Client: The target is phosphoribosyl-ATP pyrophosphatase from Gammaproteobacteria: MSEVLQQLARTLEARKGADAGESYVASLHHRGLNKILEKVGEEATEVILAAKDAGKDGGREALIGEVADLWFHCMVMLSHLDIDSGEVVQCLDRRMGVSGHAEKAARAPRDN

The starting antibody Fv, with heavy (HC) and light (LC) chains each numbered sequentially, is: VH: EVQLVESGGGLVQPGGSLRLSCAASGFDDSYGDTVWVRQAPGKGLEWVAFIDGYLDNKYYADTMKGRFTISRDNSKNTLYLQMNSLRAEDTAVYYCTRLVDKKSGNYVWGQGTLVTVSS VL: DIQMTQSPSSLSASVGDRVTITCSASSSVYSVYWYQQKPGKSPKPWIYRTSNLASGVPSRFSGSGSGTDFTLTISSLQPEDFATYYCQHESFSSWTFGQGTKVEIK

Predicted structure:
Amino acid sequence: MSEVLQQLARTLEARKGADAGESYVASLHHRGLNKILEKVGEEATEVILAAKDAGKDGGREALIGEVADLWFHCMVMLSHLDIDSGEVVQCLDRRMGVSGHAEKAARAPRDN
Amino acid sequence: EVQLVESGGGLVQPGGSLRLSCAASGFDDSYGDTVWVRQAPGKGLEWVAFIDGYLDNKYYADTMKGRFTISRDNSKNTLYLQMNSLRAEDTAVYYCTRLVDKKSGNYVWGQGTLVTVSS
Amino acid sequence: DIQMTQSPSSLSASVGDRVTITCSASSSVYSVYWYQQKPGKSPKPWIYRTSNLASGVPSRFSGSGSGTDFTLTISSLQPEDFATYYCQHESFSSWTFGQGTKVEIK
Repeated sequence: MSEVLQQLARTLEARKGADAGESYVASLHHRGLNKILEKVGEEATEVILAAKDAGKDGGREALIGEVADLWFHCMVMLSHLDIDSGEVVQCLDRRMGVSGHAEKAARAPRDN
Repeated sequence: EVQLVESGGGLVQPGGSLRLSCAASGFDDSYGDTVWVRQAPGKGLEWVAFIDGYLDNKYYADTMKGRFTISRDNSKNTLYLQMNSLRAEDTAVYYCTRLVDKKSGNYVWGQGTLVTVSS
Repeated sequence: DIQMTQSPSSLSASVGDRVTITCSASSSVYSVYWYQQKPGKSPKPWIYRTSNLASGVPSRFSGSGSGTDFTLTISSLQPEDFATYYCQHESFSSWTFGQGTKVEIK
């Protein structure tokens, strides 16, 4: 997992206990799950819209920003539900590693 | 409509302190980066400080470190700049500016508040 | 930190002239922003992410560039374009402005 994502996950946990008047992350947790889910849905929609315009001037930068915002709010959602976002990365890693190892193991034995 | 209004500028003696406010209205949430920029009379734009919208990390220009503190109160939609140990070279119009629209990178600017540091 | 150097510091041109302002970064940057400022007014966002015109900006303005070298071009200068133009770079931890270019109409 990227060191950046690991650091972000730690930062999001630390901000969970911060003052809601001073911290955006703390304010999301204070307002509750429905607000967090609203943000996830909004950012997902913005990703879709930005992707359709990615070939235009500035579209690449806009898309990257919207994807980063979606990832950010998904990580806040997981934190709110007491799920370590590292488990998502592990899930993806197992799919890559298990599929790779299983493919090697499942390939027909070579007579060569 | 989104709007930023700076206040708290004025005349202050060298070594003094001043607290600037930037009141925001029409914004949905406080997730946009918010920035202080200054402009000395007849000079160019100079970045002072910003607070990032999501993580509330605070960053300062090197010449302001240790003297200026950026903060915000989301319950009042207000950004603050506490300025201590003021010097004559801090004389400027201080603007606050805030990200409104990530797609266009659009920042809204206030009208500015004048700070004069003079004996 | 990245430094932004604008050229020229000032220029005079006639109505209808093509005007080009350059902005050089001390190291490679992904994009730059441009602001227009008239005397006694706040800066206005003018061009975002190198080449995109902000709302209400006339189509005679354009931006281009990559790496360390960026330009703002006015294809046919108009009297209302008298202003100072600033380029700016935004990093995750800082903002940096160029020194500004004052455009005067002859």

Consultant: All structures and binding effects here are computed by a model, not measured.

Client: What does HC Tyr31Met, in CDR-H1, do?

Consultant: Predicted affinity stays about the same. The tyrosine rests against target Tyr24, whereas methionine finds no steady partner, and LC Arg49 picks up a contact with target Gly58. The ring seems dispensable. The starting design remains the template, the design that receives the next edit.

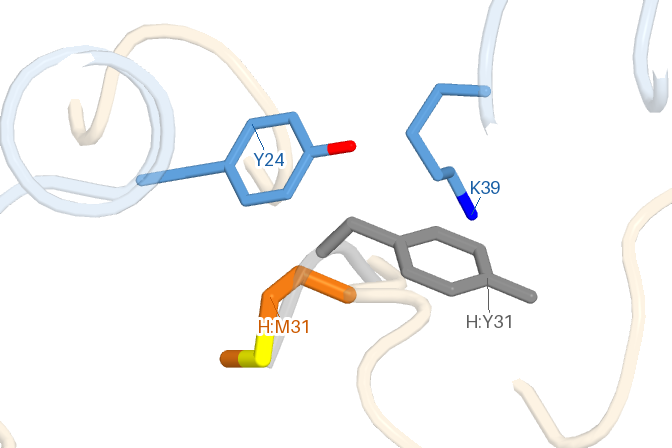
HC Tyr31Met is shown with the old side chain in gray, the new in orange, and target Tyr24 and Lys39 in blue. Only one of the repeated predictions is pictured each time, with dashes for its possible hydrogen bonds; a bond that most other predictions lack is treated as absent in the text.

Client: How about HC Lys102Ser, in CDR-H3?

Consultant: Predicted affinity falls, so lysine stays. Its positive tip forms salt bridges with target Glu43, Glu66 and Asp69, an acidic cluster on the helices. The serine variant cannot be placed reliably, but a short, neutral side chain presumably can neither reach those acids nor offset their charge.

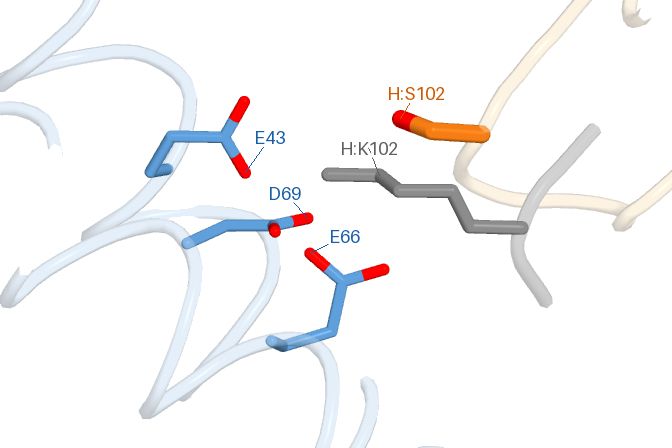
HC Lys102Ser appears with target Glu43, Glu66 and Asp69.

Client: And HC Leu55Val, in CDR-H2?

Consultant: This is a poorer predicted binder, and the template keeps leucine. Leucine nestles against target Leu8, Thr11 and Phe72 while its backbone hydrogen-bonds to target Arg15. The variant's binding geometry is uncertain; valine, one carbon shorter, may not reach this largely hydrophobic patch.

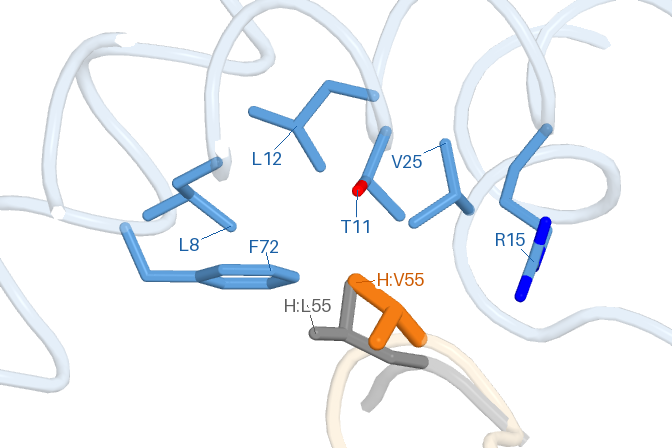
HC Leu55Val is drawn with target Leu8, Thr11, Arg15 and Phe72.

Client: What happens with HC Lys103Arg, in CDR-H3?

Consultant: Predicted affinity rises, and this becomes the template. Arginine retains lysine's salt bridge to target Glu46, adds packing against target Leu49 and Ala50, and makes a backbone hydrogen bond to target Glu66. Its larger end probably helps by covering more surface with the same charge. Elsewhere, LC Arg49 gains target Gly58 and Ala62, while HC Leu55, Asp56 and Asn57 lose contacts with target Thr11, Ser23 and Arg15, respectively.

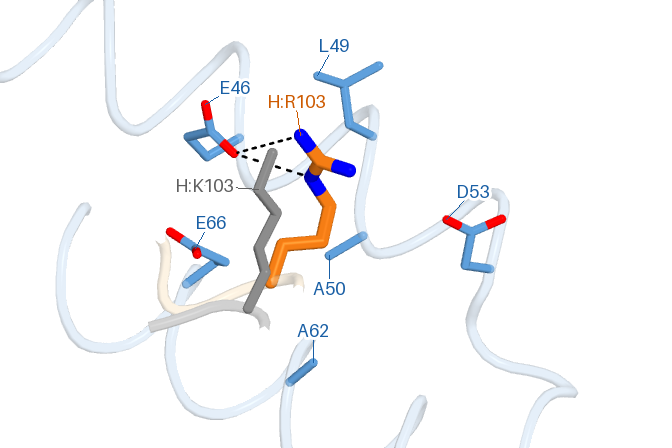
HC Lys103Arg is shown with target Glu46, Leu49, Ala50 and Glu66.

Client: Back in CDR-H2, what about HC Leu55Asn?

Consultant: It is predicted to diminish binding sharply and is dropped. In this template, leucine lies against target Leu8 and Phe72. No dependable pose emerges for asparagine, which is similar in size but polar. Together with valine, it suggests that this position needs both reach and hydrophobicity.

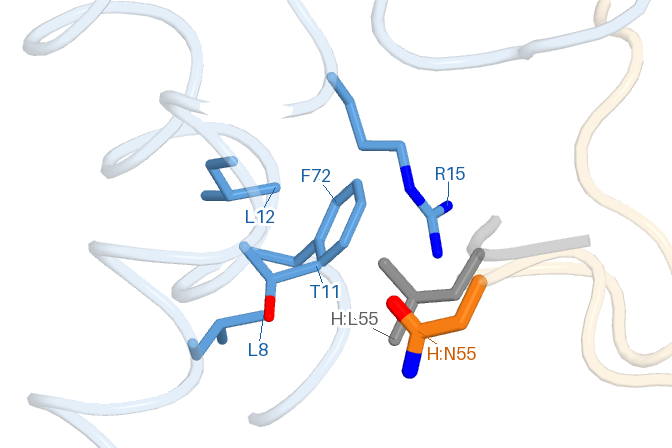
HC Leu55Asn is laid onto the earlier design's pose, beside target Leu8, Arg15 and Phe72.

Client: The next trial combines HC Asp56Gly and Asn57Arg in CDR-H2 with LC Ser51Ile in CDR-L2. How does it fare?

Consultant: Predicted affinity falls steeply, so the template stands. Beforehand, HC Asp56 hydrogen-bonds to the backbone of target Tyr24, HC Asn57 grazes target Arg15, and LC Ser51 hydrogen-bonds to target Asp57. The new contacts are unresolved. Losing two hydrogen-bonding side chains or bringing two arginines together could hurt, but no single edit can be blamed.

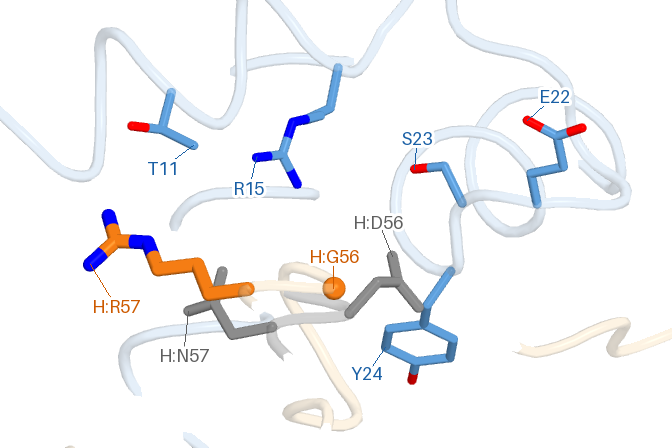
HC Asp56Gly and Asn57Arg appear with target Arg15, Glu22, Ser23 and Tyr24.

Client: What comes of LC Arg49Leu, in CDR-L2?

Consultant: It gives a poorer predicted binder, and arginine stays. Arginine lies across target Gly58 and Ala62, whereas leucine only brushes Gly58, apparently too short to span that surface.

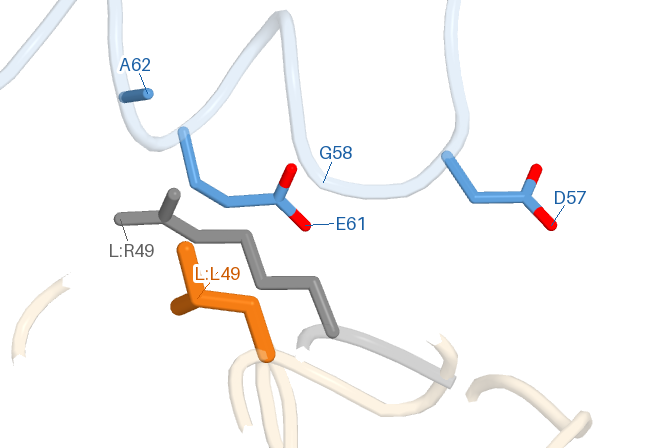
LC Arg49Leu is drawn with target Gly58, Glu61 and Ala62.

Client: And HC Tyr54Val in CDR-H2, together with HC Arg103Ala and LC Arg49Lys?

Consultant: Predicted affinity falls a long way, and none is kept. The edits remove the HC Tyr54 ring, which sits among target Tyr24, Asp69, Phe72 and His73 and hydrogen-bonds to Asp69. They also remove the HC Arg103 charge that pairs with target Glu46 and alter the LC residue covering target Gly58 and Ala62. With no trustworthy pose and three simultaneous changes, their shares are unknown.

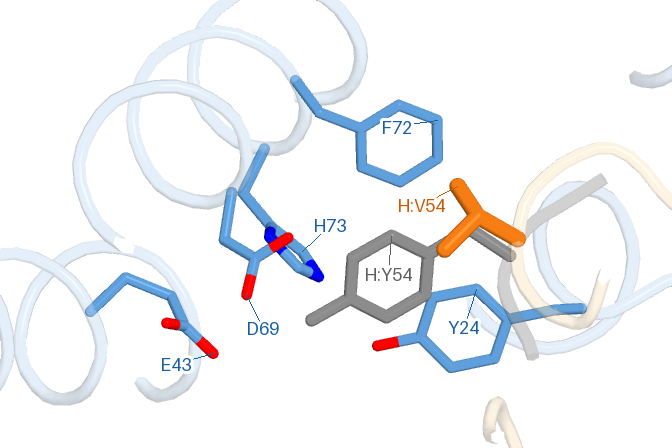
HC Tyr54Val is shown with target Tyr24, Asp69, Phe72 and His73.

Client: What does LC Tyr30Lys do in CDR-L1?

Consultant: Predicted binding is essentially unchanged, as is the template. Tyrosine and lysine both lean on target Glu61, and the added positive charge forms no salt bridge. Proximity to an acid does not guarantee a gain.

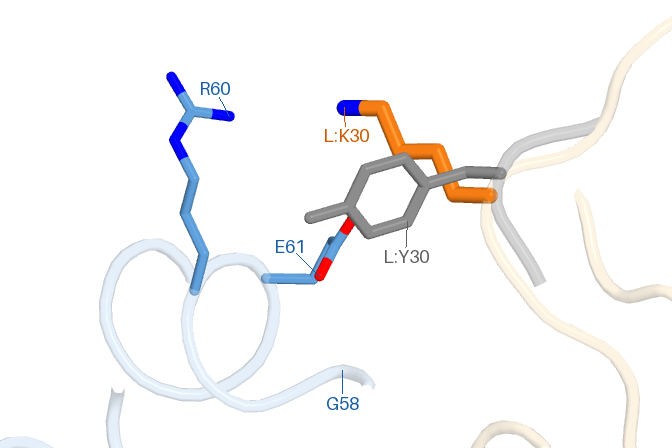
LC Tyr30Lys appears with target Gly58, Arg60 and Glu61.

Client: How about HC Tyr31Phe and Tyr54Ile, plus LC Ser31Ile in CDR-L1?

Consultant: That is a far poorer predicted binder and is set aside. In the template, HC Tyr31 touches target Tyr24, LC Ser31 skims target Glu61, and HC Tyr54 fills the aromatic site by target Phe72. The variant has no reliable placement. Both trials that put a branched aliphatic residue at HC 54 fare badly, which casts suspicion on losing the ring, though neither isolates it.

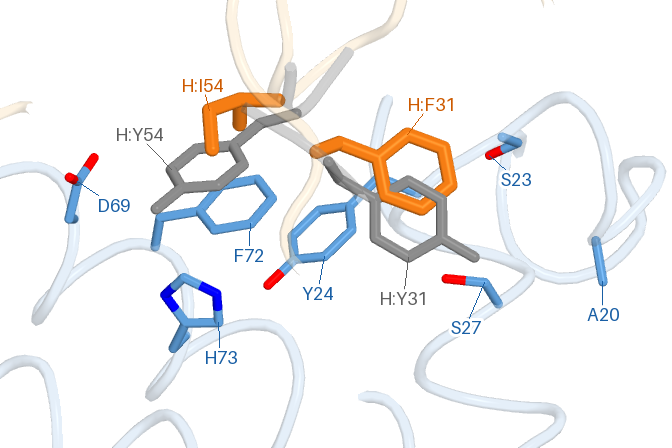
HC Tyr54Ile and Tyr31Phe are drawn with target Tyr24, Asp69, Phe72 and His73.

Client: What about HC Asp56Asn with LC Ser31Leu and Arg49Tyr?

Consultant: Predicted affinity holds roughly level, so the template stays. HC Asn56 gives up the hydrogen bond to target Tyr24, and LC Tyr49 keeps target Gly58 but loses Ala62. Meanwhile, LC Leu31 settles against target Gly58 and Glu61, and HC framework Asn74 gains a hydrogen bond to the backbone of target Glu22. Gains and losses may cancel.

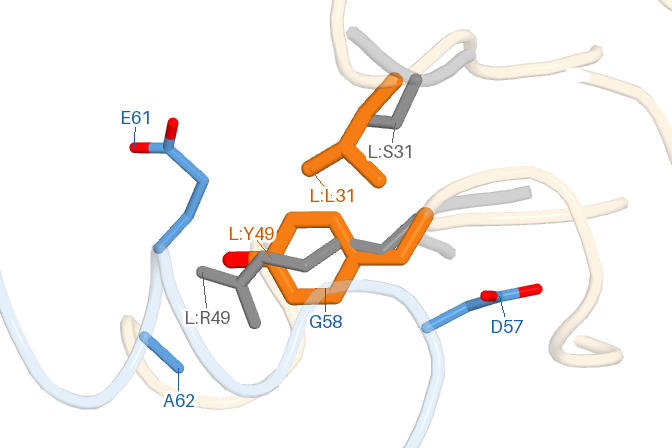
LC Arg49Tyr and Ser31Leu are shown with target Gly58, Glu61 and Ala62.

Client: And HC Asp56Glu by itself?

Consultant: It is predicted to boost binding greatly and joins HC Arg103 in the template. Glutamate preserves the hydrogen bond to the backbone of target Tyr24, adds a salt bridge with target Arg15, and fits against Glu22 and Ser23 in the target's loop. The charge is the same, so the extra methylene probably supplies the reach to engage helix and loop at once.

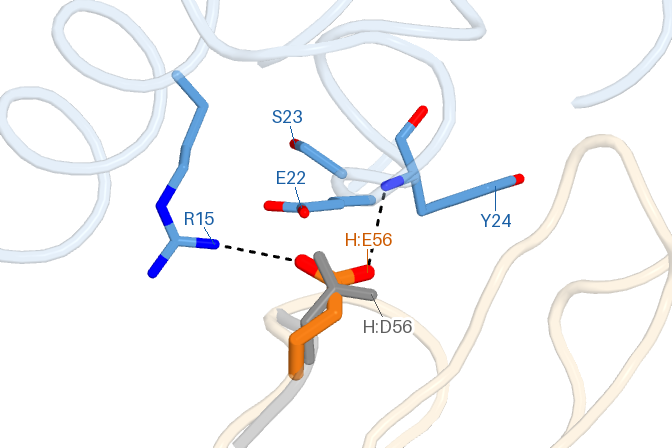
HC Asp56Glu appears with target Arg15, Glu22, Ser23 and Tyr24.

Client: How does LC Arg49Ile fare?

Consultant: Predicted affinity falls, and arginine is retained. Isoleucine keeps the contact with target Gly58 but, like leucine, misses Ala62. Reach or positive charge may matter beside target Asp57 and Glu61. Tyrosine shows no net cost here, but it comes with other edits that could compensate.

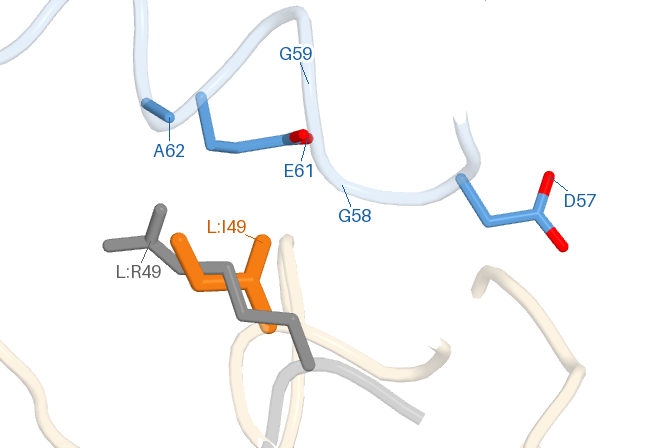
LC Arg49Ile is drawn with target Asp57, Gly58, Glu61 and Ala62.

Client: What does HC Tyr31Phe do alone?

Consultant: Predicted binding hardly moves, and the edit is not adopted. Phenylalanine keeps the contact with target Tyr24 and adds Ser23 and Ser27, while HC Asn74 gains a hydrogen bond to the backbone of target Glu22. These extra contacts bring no evident benefit.

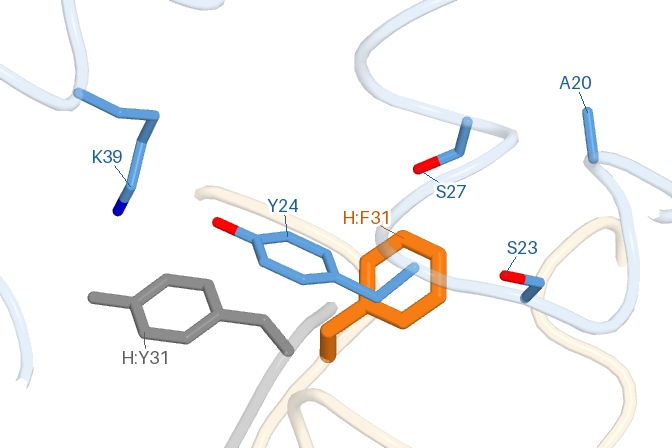
HC Tyr31Phe is shown with target Ser23, Tyr24 and Ser27.

Client: And HC Tyr31Phe combined with HC Leu55Met and LC Ser51Arg?

Consultant: The set is predicted to diminish binding, leaving the template as it is. HC Phe31 makes the same contacts as it does alone, HC Met55 adds target Leu8 and Thr11 to Phe72, and LC Arg51 trades a hydrogen bond with target Asp57 for a salt bridge. However, LC Ser31 loses its hydrogen bond to target Glu61, and LC Arg49 loses target Ala62. Since phenylalanine alone is neutral, the cost probably involves one or both of the other edits.

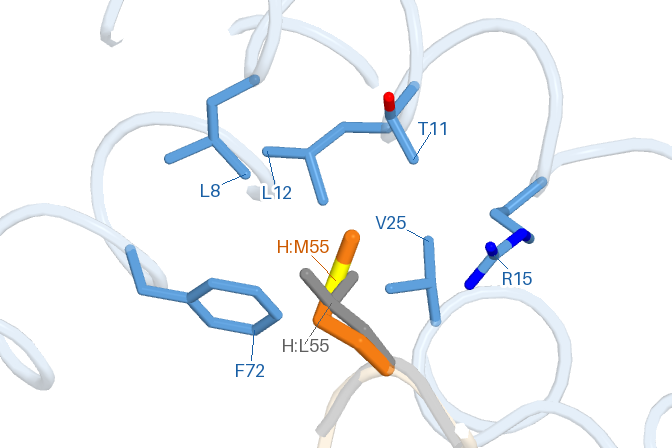
HC Leu55Met appears with target Leu8, Thr11, Arg15 and Phe72.

Client: What about HC Tyr31Ala and Tyr54His, with HC Asn106Lys in CDR-H3?

Consultant: This is a better predicted binder, and all three edits enter the template. HC Ala31 still touches target Tyr24. HC His54 keeps a ring against target Tyr24, Asp69 and Phe72 but loses His73. HC 106 has no steady contact before or after, and HC Lys102 adds packing against target Glu66. The contacts do not clearly explain the gain. Extra positive charge may suit this acidic surface, but no edit can be credited alone.

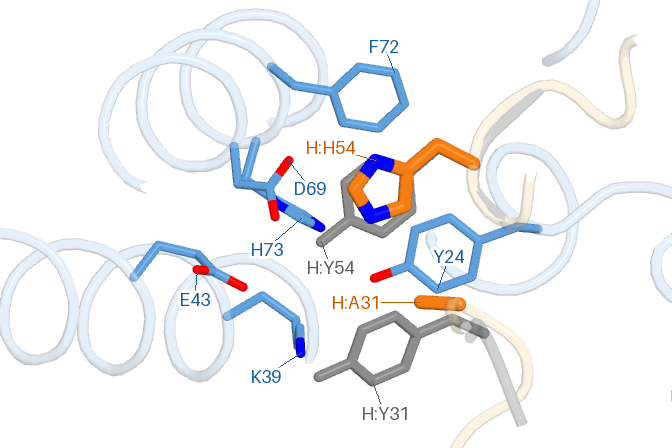
HC Tyr54His and Tyr31Ala are drawn with target Tyr24, Asp69, Phe72 and His73.

Client: Which design comes out best overall?

Consultant: The one carrying HC Tyr31Ala, Tyr54His, Asp56Glu, Lys103Arg and Asn106Lys, with the LC unchanged. It is a far better predicted binder than the start, with a confidently modelled interface: VH: EVQLVESGGGLVQPGGSLRLSCAASGFDDSAGDTVWVRQAPGKGLEWVAFIDGHLENKYYADTMKGRFTISRDNSKNTLYLQMNSLRAEDTAVYYCTRLVDKRSGKYVWGQGTLVTVSS VL: DIQMTQSPSSLSASVGDRVTITCSASSSVYSVYWYQQKPGKSPKPWIYRTSNLASGVPSRFSGSGSGTDFTLTISSLQPEDFATYYCQHESFSSWTFGQGTKVEIK

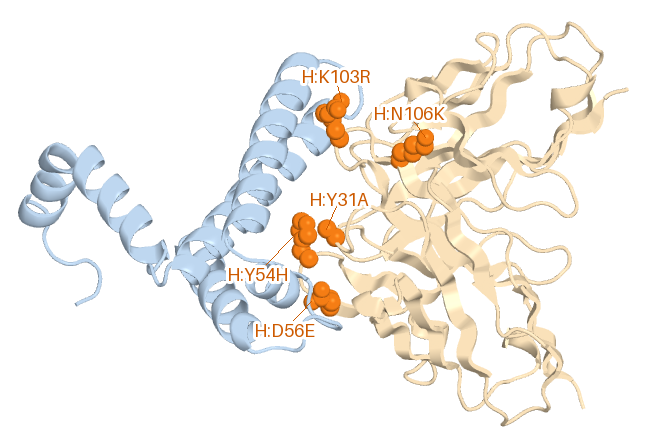
The whole final complex shows the target in pale blue and the binder in pale orange, with side chains that differ from the start as orange spheres.

Client: So what does this target want from a binder?

Consultant: The predictions favor long, positive side chains in CDR-H3: lysine at HC 102 for target Glu43, Glu66 and Asp69, and arginine at HC 103 for target Glu46, Leu49 and Ala50. In CDR-H2, they favor a ring at HC 54 and leucine at HC 55 beside target Phe72, plus glutamate at HC 56 to link target Arg15 with the Tyr24 backbone. On the LC, Arg49 covers target Gly58 and Ala62, and Ser51 hydrogen-bonds to target Asp57. HC 31 and LC 30 appear tolerant.

The predictions argue against a short, neutral residue at HC 102, a smaller or polar one at HC 55, and leucine or isoleucine at LC 49. Branched aliphatic residues at HC 54 also look best avoided, though that evidence comes only from combined edits.